The target is deoxyxylulose-5-phosphate synthase from Streptomyces.

Target sequence: MPGIRSTHFVCPPCRTALKRPVGQPGPPPPCAHCGHPMTDAGPQLAVPPRRDADGWAALAAVLEAGLRFPAIGCEADGPGYRPRTMREVKERRTAAHRTGRPVAEMLATRDPWDEDGPAHPPS

Starting nanobody, numbered sequentially along the chain: QVQLVESGGGLAQAGGSLRLSCAASGRTFSDYAMAWFRQPPGKEREFVAAGLGGGLFTYYADSVKGRFTISRDNAKNTVYLQMNSLKPEDTAVYYCAALDLASGFTPEDADYWGQGTQVTVSS

All structures and effects on binding described here are computed predictions, with no laboratory measurement behind them.

## Y32G + G53M

What happens when one loop loses a ring and another gains a side chain? The binder's Y32, in CDR1, grazes target R93, while G53, in CDR2, just reaches target E64.

Predicted affinity rises, and this variant becomes the parent. Both positions remain marginal contacts, but binder D31 gains a salt bridge to target R93 and packs against target V103. Binder L101 moves from target K90 to A61. The benefit seems indirect and could come from either mutation.

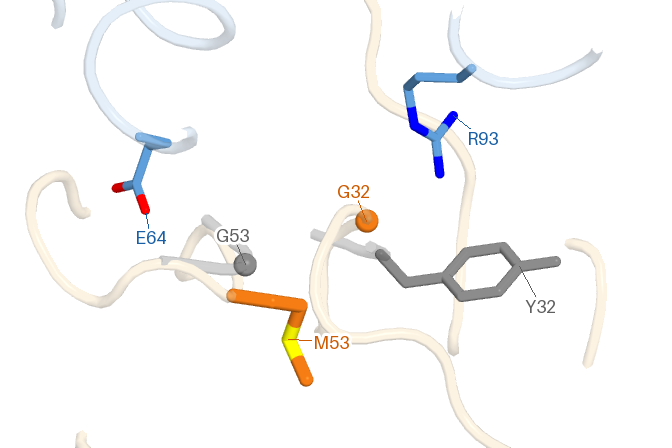
G53M and Y32G near target E64 and R93, with old side chains gray, new ones orange and target residues blue. Only one of the repeated predictions is pictured each time, with dashes for its possible hydrogen bonds; the text goes by what most predictions agree on, which may be fewer bonds.

## L52R + D100E

How do a new positive charge and a longer acid fare? Binder L52 rests against target A60 and E64, and D100, in CDR3, forms a salt bridge with target R93.

Predicted affinity falls sharply. The new arginine pairs with target E64 but sits near the like-charged R93. Binder E100 finds no steady partner, D31 loses its bonds to target R93, and G54 loses its backbone hydrogen bond to target E64. The added salt bridge probably cannot repay those losses.

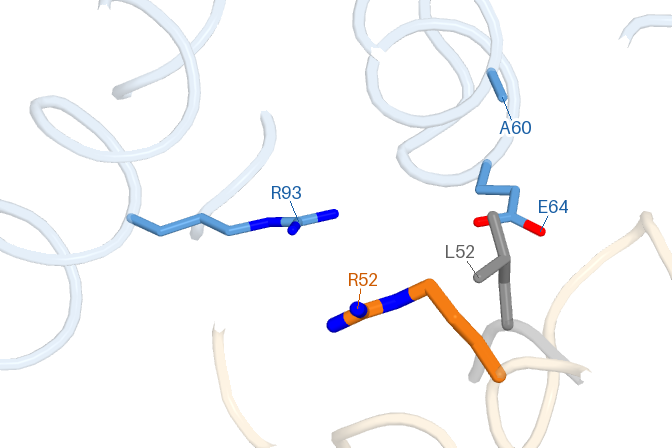
L52R with target A60, E64 and R93.

## F29V + G55F

Can CDR1 give up a phenylalanine while CDR2 gains one? Binder F29 lies against target H97, and G55 makes a backbone hydrogen bond to target E64.

The result is a large fall in predicted affinity, with no reliable placement of the binder. Glycine permits backbone shapes that other residues resist, and position 55 may need one.

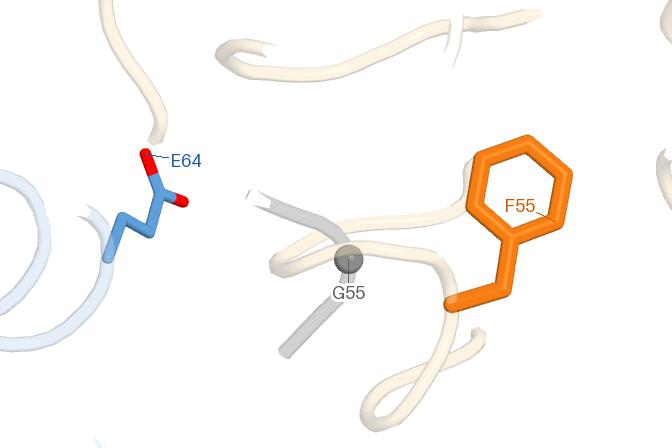
G55F beside target E64.

## G32D + L56I

What about adding an acid and moving a side chain's branch point? Binder G32 skims target R93, while L56 packs against target L63 and E64, with a backbone hydrogen bond to the latter.

Predicted affinity falls steeply, and the binding arrangement is uncertain. Isoleucine branches close to the backbone and might distort CDR2, though the aspartate could equally be responsible.

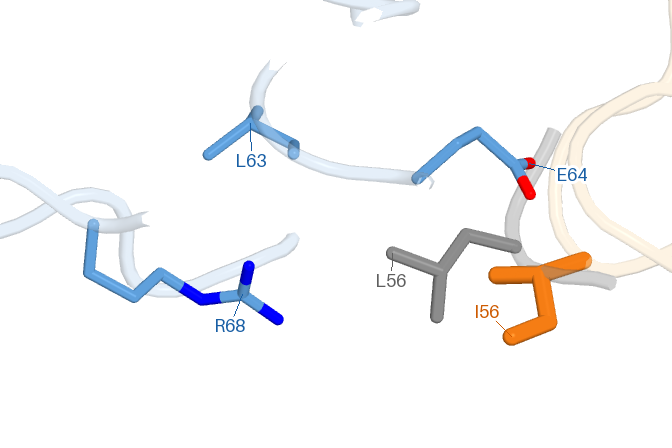
L56I overlaid on the parent's pose, with target L63, E64 and R68.

## G55S + F57V

Do serine and valine suit CDR2? Binder G55 and F57 both make backbone hydrogen bonds to target E64. The F57 ring also nestles among target P12, P13, T39, A60, L63 and E64.

Here predicted affinity falls a long way, and no convincing complex emerges. Valine probably covers too little of this largely nonpolar patch, and serine may hinder the loop's turn.

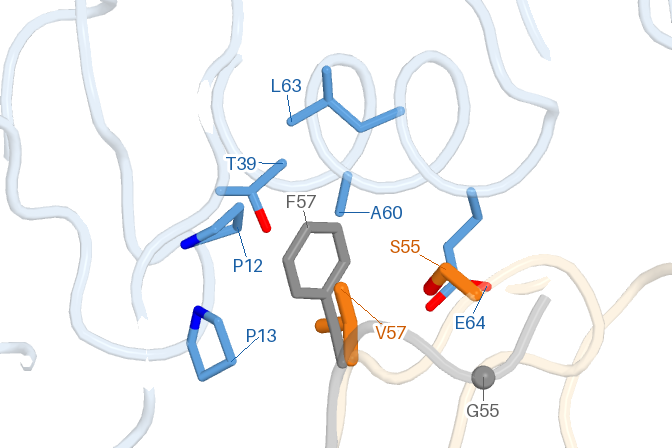
F57V and G55S on the parent's pose, with target P12, P13, T39, A60, L63 and E64.

## G55L + F57H

What if the same positions take leucine and histidine? Again the mutations replace the glycine bonded to target E64 and the ring lying against target P12, P13 and their neighbors.

Predicted affinity falls heavily, leaving the binder's position unresolved. Histidine keeps a ring but is smaller and more polar, which may suit the patch poorly. Its effect cannot be separated from losing the glycine.

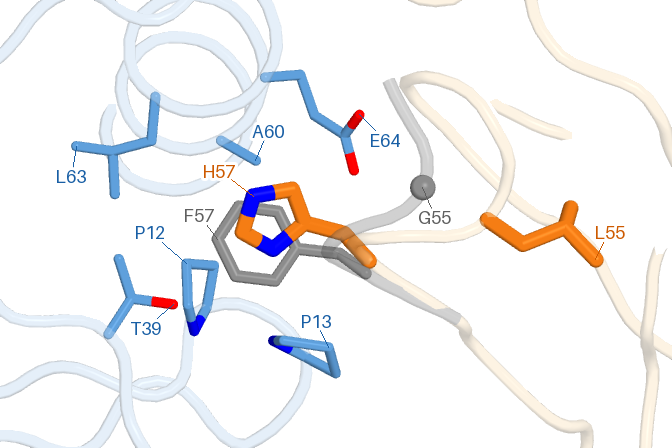
F57H and G55L on the parent's pose, with target P12, P13, T39, A60, L63 and E64.

## F29P + G32T

How does CDR1 respond to more constrained residues? Binder F29 contacts target H97, and G32 lightly brushes target R93.

A steep fall in predicted affinity follows. Neither new residue holds a steady target contact, and binder D31 loses a hydrogen bond to target H97. Proline and threonine may reshape the loop around D31.

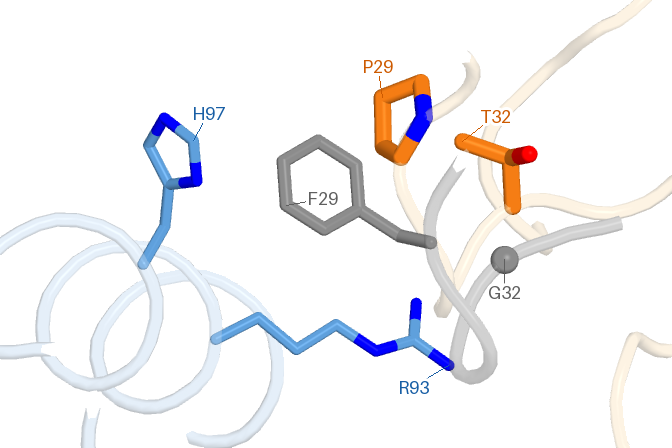
F29P and G32T with target R93 and H97.

## L56F + Y59H

What do new rings on either side of binder F57 do? L56 sits against target L63 and E64, and Y59 leans on target P13.

Predicted affinity falls far below the parent's. The binder shifts: F56 still touches target E64 but loses the backbone hydrogen bond and the L63 contact, while H59 meets target P13 and C34. Binder D31 also loses contacts, suggesting that the disturbance spreads to CDR1.

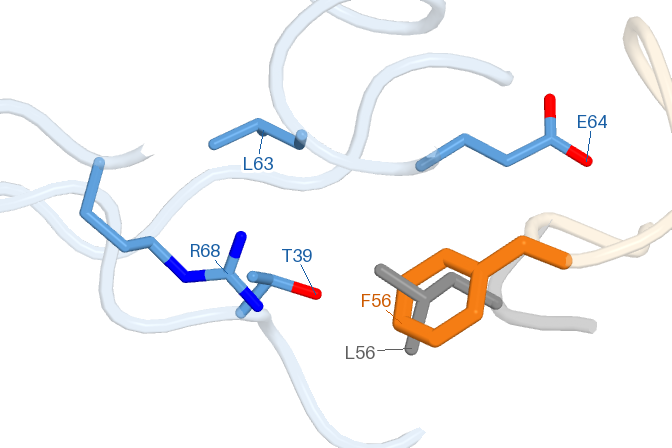
L56F with target T39, L63, E64 and R68.

## F57Y + L101D

What comes of adding a hydroxyl in CDR2 and an acid in CDR3? Binder F57 occupies the patch that includes target T39, and L101 touches target A61.

Predicted affinity rises, making this the new parent. Y57 keeps most of the ring's packing and hydrogen bonds to target T39. D101 lies against target K90 and makes a backbone hydrogen bond to target R93, while binder S103 gains a hydrogen bond to that lysine.

These gains apparently outweigh what is lost at target R93: the salt bridge from binder D100 and the backbone bond from D31. A hydroxyl suits threonine and an acid suits basic neighbors, so either mutation could be helping.

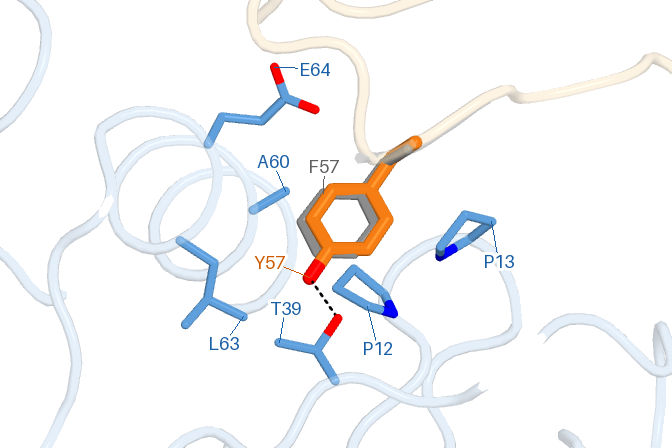
F57Y among target P12, P13, T39, A60, L63 and E64.

## G55K + Y59D

Can CDR2 use a pair of charges? Binder G55 has its backbone bond to target E64, and Y59 rests on target P13.

Predicted affinity falls sharply, with no dependable binding geometry. Lysine near a glutamate sounds attractive, but glycine's backbone freedom may matter more. Aspartate is also a poor substitute for a ring against proline.

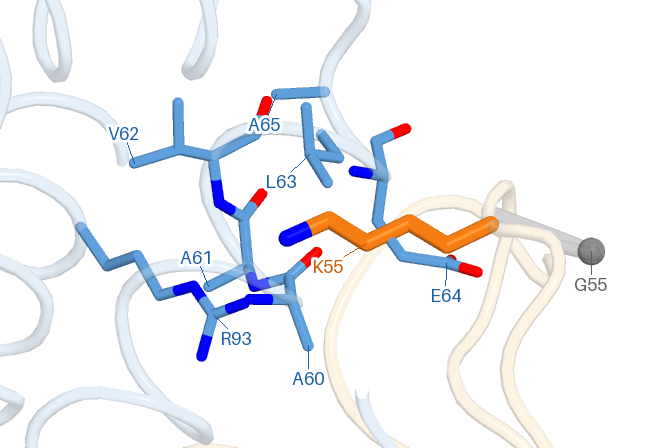
G55K on the parent's pose, with target A60 through A65 and R93.

## F29N + Y57R

What happens when polar side chains replace two aromatics? Binder F29 has no steady target contact in this parent, whereas Y57 spans target P12, P13, A60, L63 and E64 and bonds to T39.

The fall in predicted affinity is large, and the binder cannot be placed reliably. Arginine probably fails to reproduce the ring's broad packing.

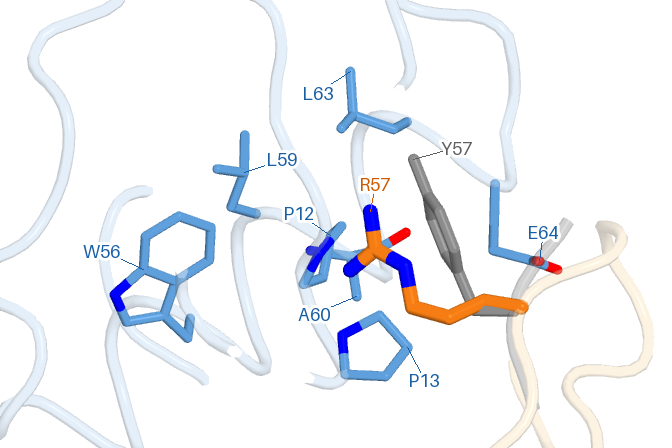
Y57R on the parent's pose, with target P12, P13, W56, L59, A60, L63 and E64.

## F29N + M53K

How does that asparagine fare alongside a lysine? Binder F29 makes no lasting target contact, and M53 only grazes target E64.

Predicted affinity falls steeply, and no clear pose results. The parent's sparse contacts at these positions do not explain the loss.

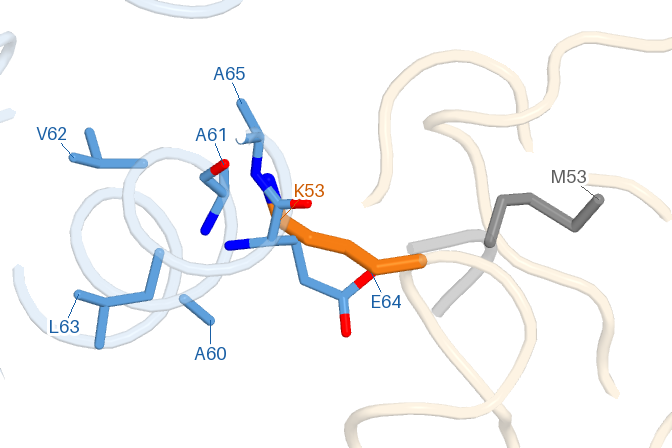
M53K on the parent's pose, with target A60 through A65.

## F29L + L52I

Do swaps between hydrophobic residues make a difference? Binder F29 lacks a steady target partner, and L52 packs against target E64.

They do: predicted affinity falls greatly, and the complex becomes uncertain. Side-chain shape may matter here for supporting the binder's own loops.

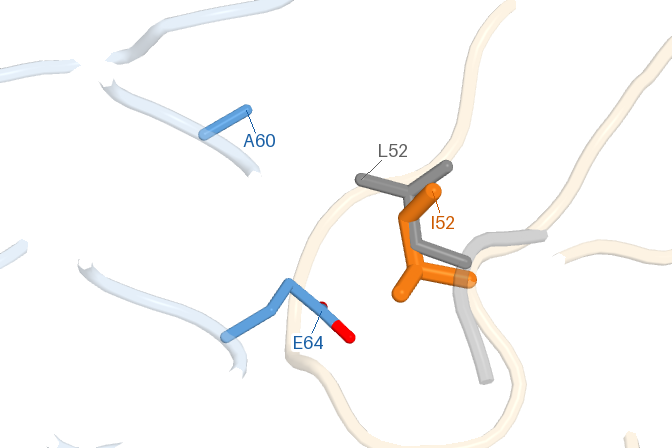
L52I on the parent's pose, with target A60 and E64.

## G32T + D100R

What do extra bulk and a charge reversal do near target R93? Binder G32 and D100 each make only glancing contact with it.

Predicted affinity falls by a wide margin, without a trustworthy pose. The new arginine may repel target R93, and threonine may crowd CDR1.

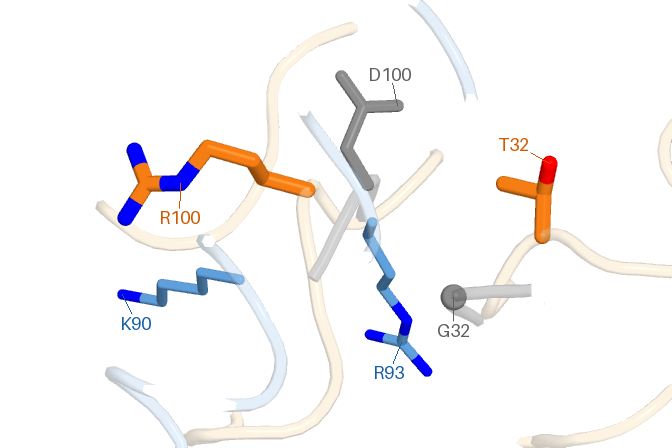
D100R and G32T on the parent's pose, with target K90 and R93.

## F29I + T58S

Does trimming two peripheral residues matter? Binder F29 has no consistent target contact, and T58 just brushes target P13.

Predicted affinity falls substantially, and the binder's placement is unclear. Direct contacts offer no explanation, though altered loop support is possible.

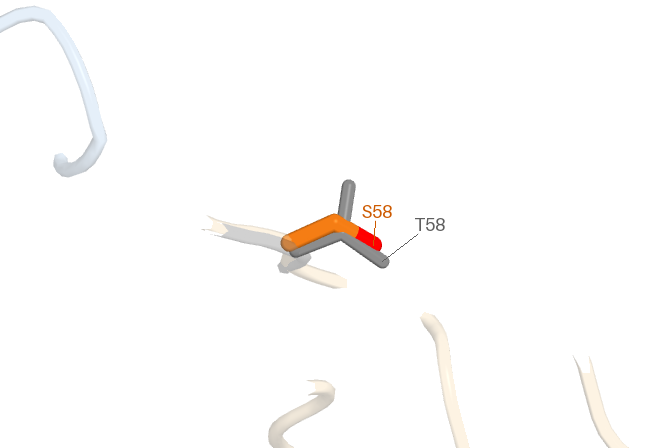
T58S on the parent's pose, with no target residue close enough to draw.

## M53N + G55Y

How do an amide and a ring fit in CDR2? Binder M53 skims target E64, to which G55 makes a backbone hydrogen bond.

Predicted affinity falls sharply, with no credible docking arrangement. As with the other replacements of G55, a disturbed turn is plausible but unproven.

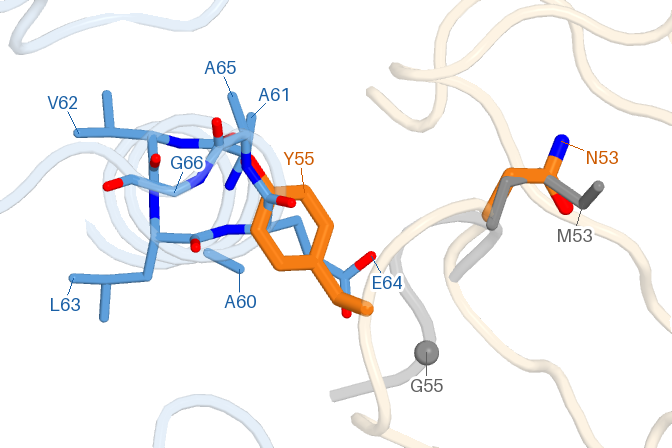
G55Y and M53N on the parent's pose, with target A60 through G66.

## What the predictions favor

The best design carries Y32G + G53M + F57Y + L101D. Its predicted affinity is far above the starting nanobody's, and its interface is modelled with confidence.

Final sequence: QVQLVESGGGLAQAGGSLRLSCAASGRTFSDGAMAWFRQPPGKEREFVAAGLMGGLYTYYADSVKGRFTISRDNAKNTVYLQMNSLKPEDTAVYYCAALDDASGFTPEDADYWGQGTQVTVSS

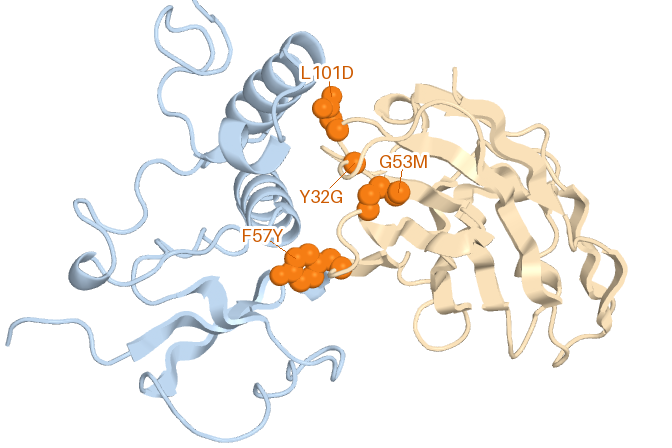
The final complex, with the target pale blue, the binder pale orange and side chains that differ from the start as orange spheres.

The predictions favor a CDR2 whose residues 54 to 57 hold target E64 through backbone hydrogen bonds. That arrangement uses glycines at 54 and 55, leucines at 52 and 56, and a large aromatic ring at 57, where tyrosine also bonds to target T39. Binder Y59 adds packing against target P13.

Around the target's basic K90 and R93, the favored binder offers acids at 31 and 101 and a serine hydroxyl at 103, with glycine at 32.

The changes to avoid are replacing binder G55, shrinking or charging the ring at 57, and placing positive charge near target R93. Binder F29 is also worth keeping, since every variant that replaces it has much lower predicted affinity. All mutations come in pairs, so these preferences for individual positions remain inferences.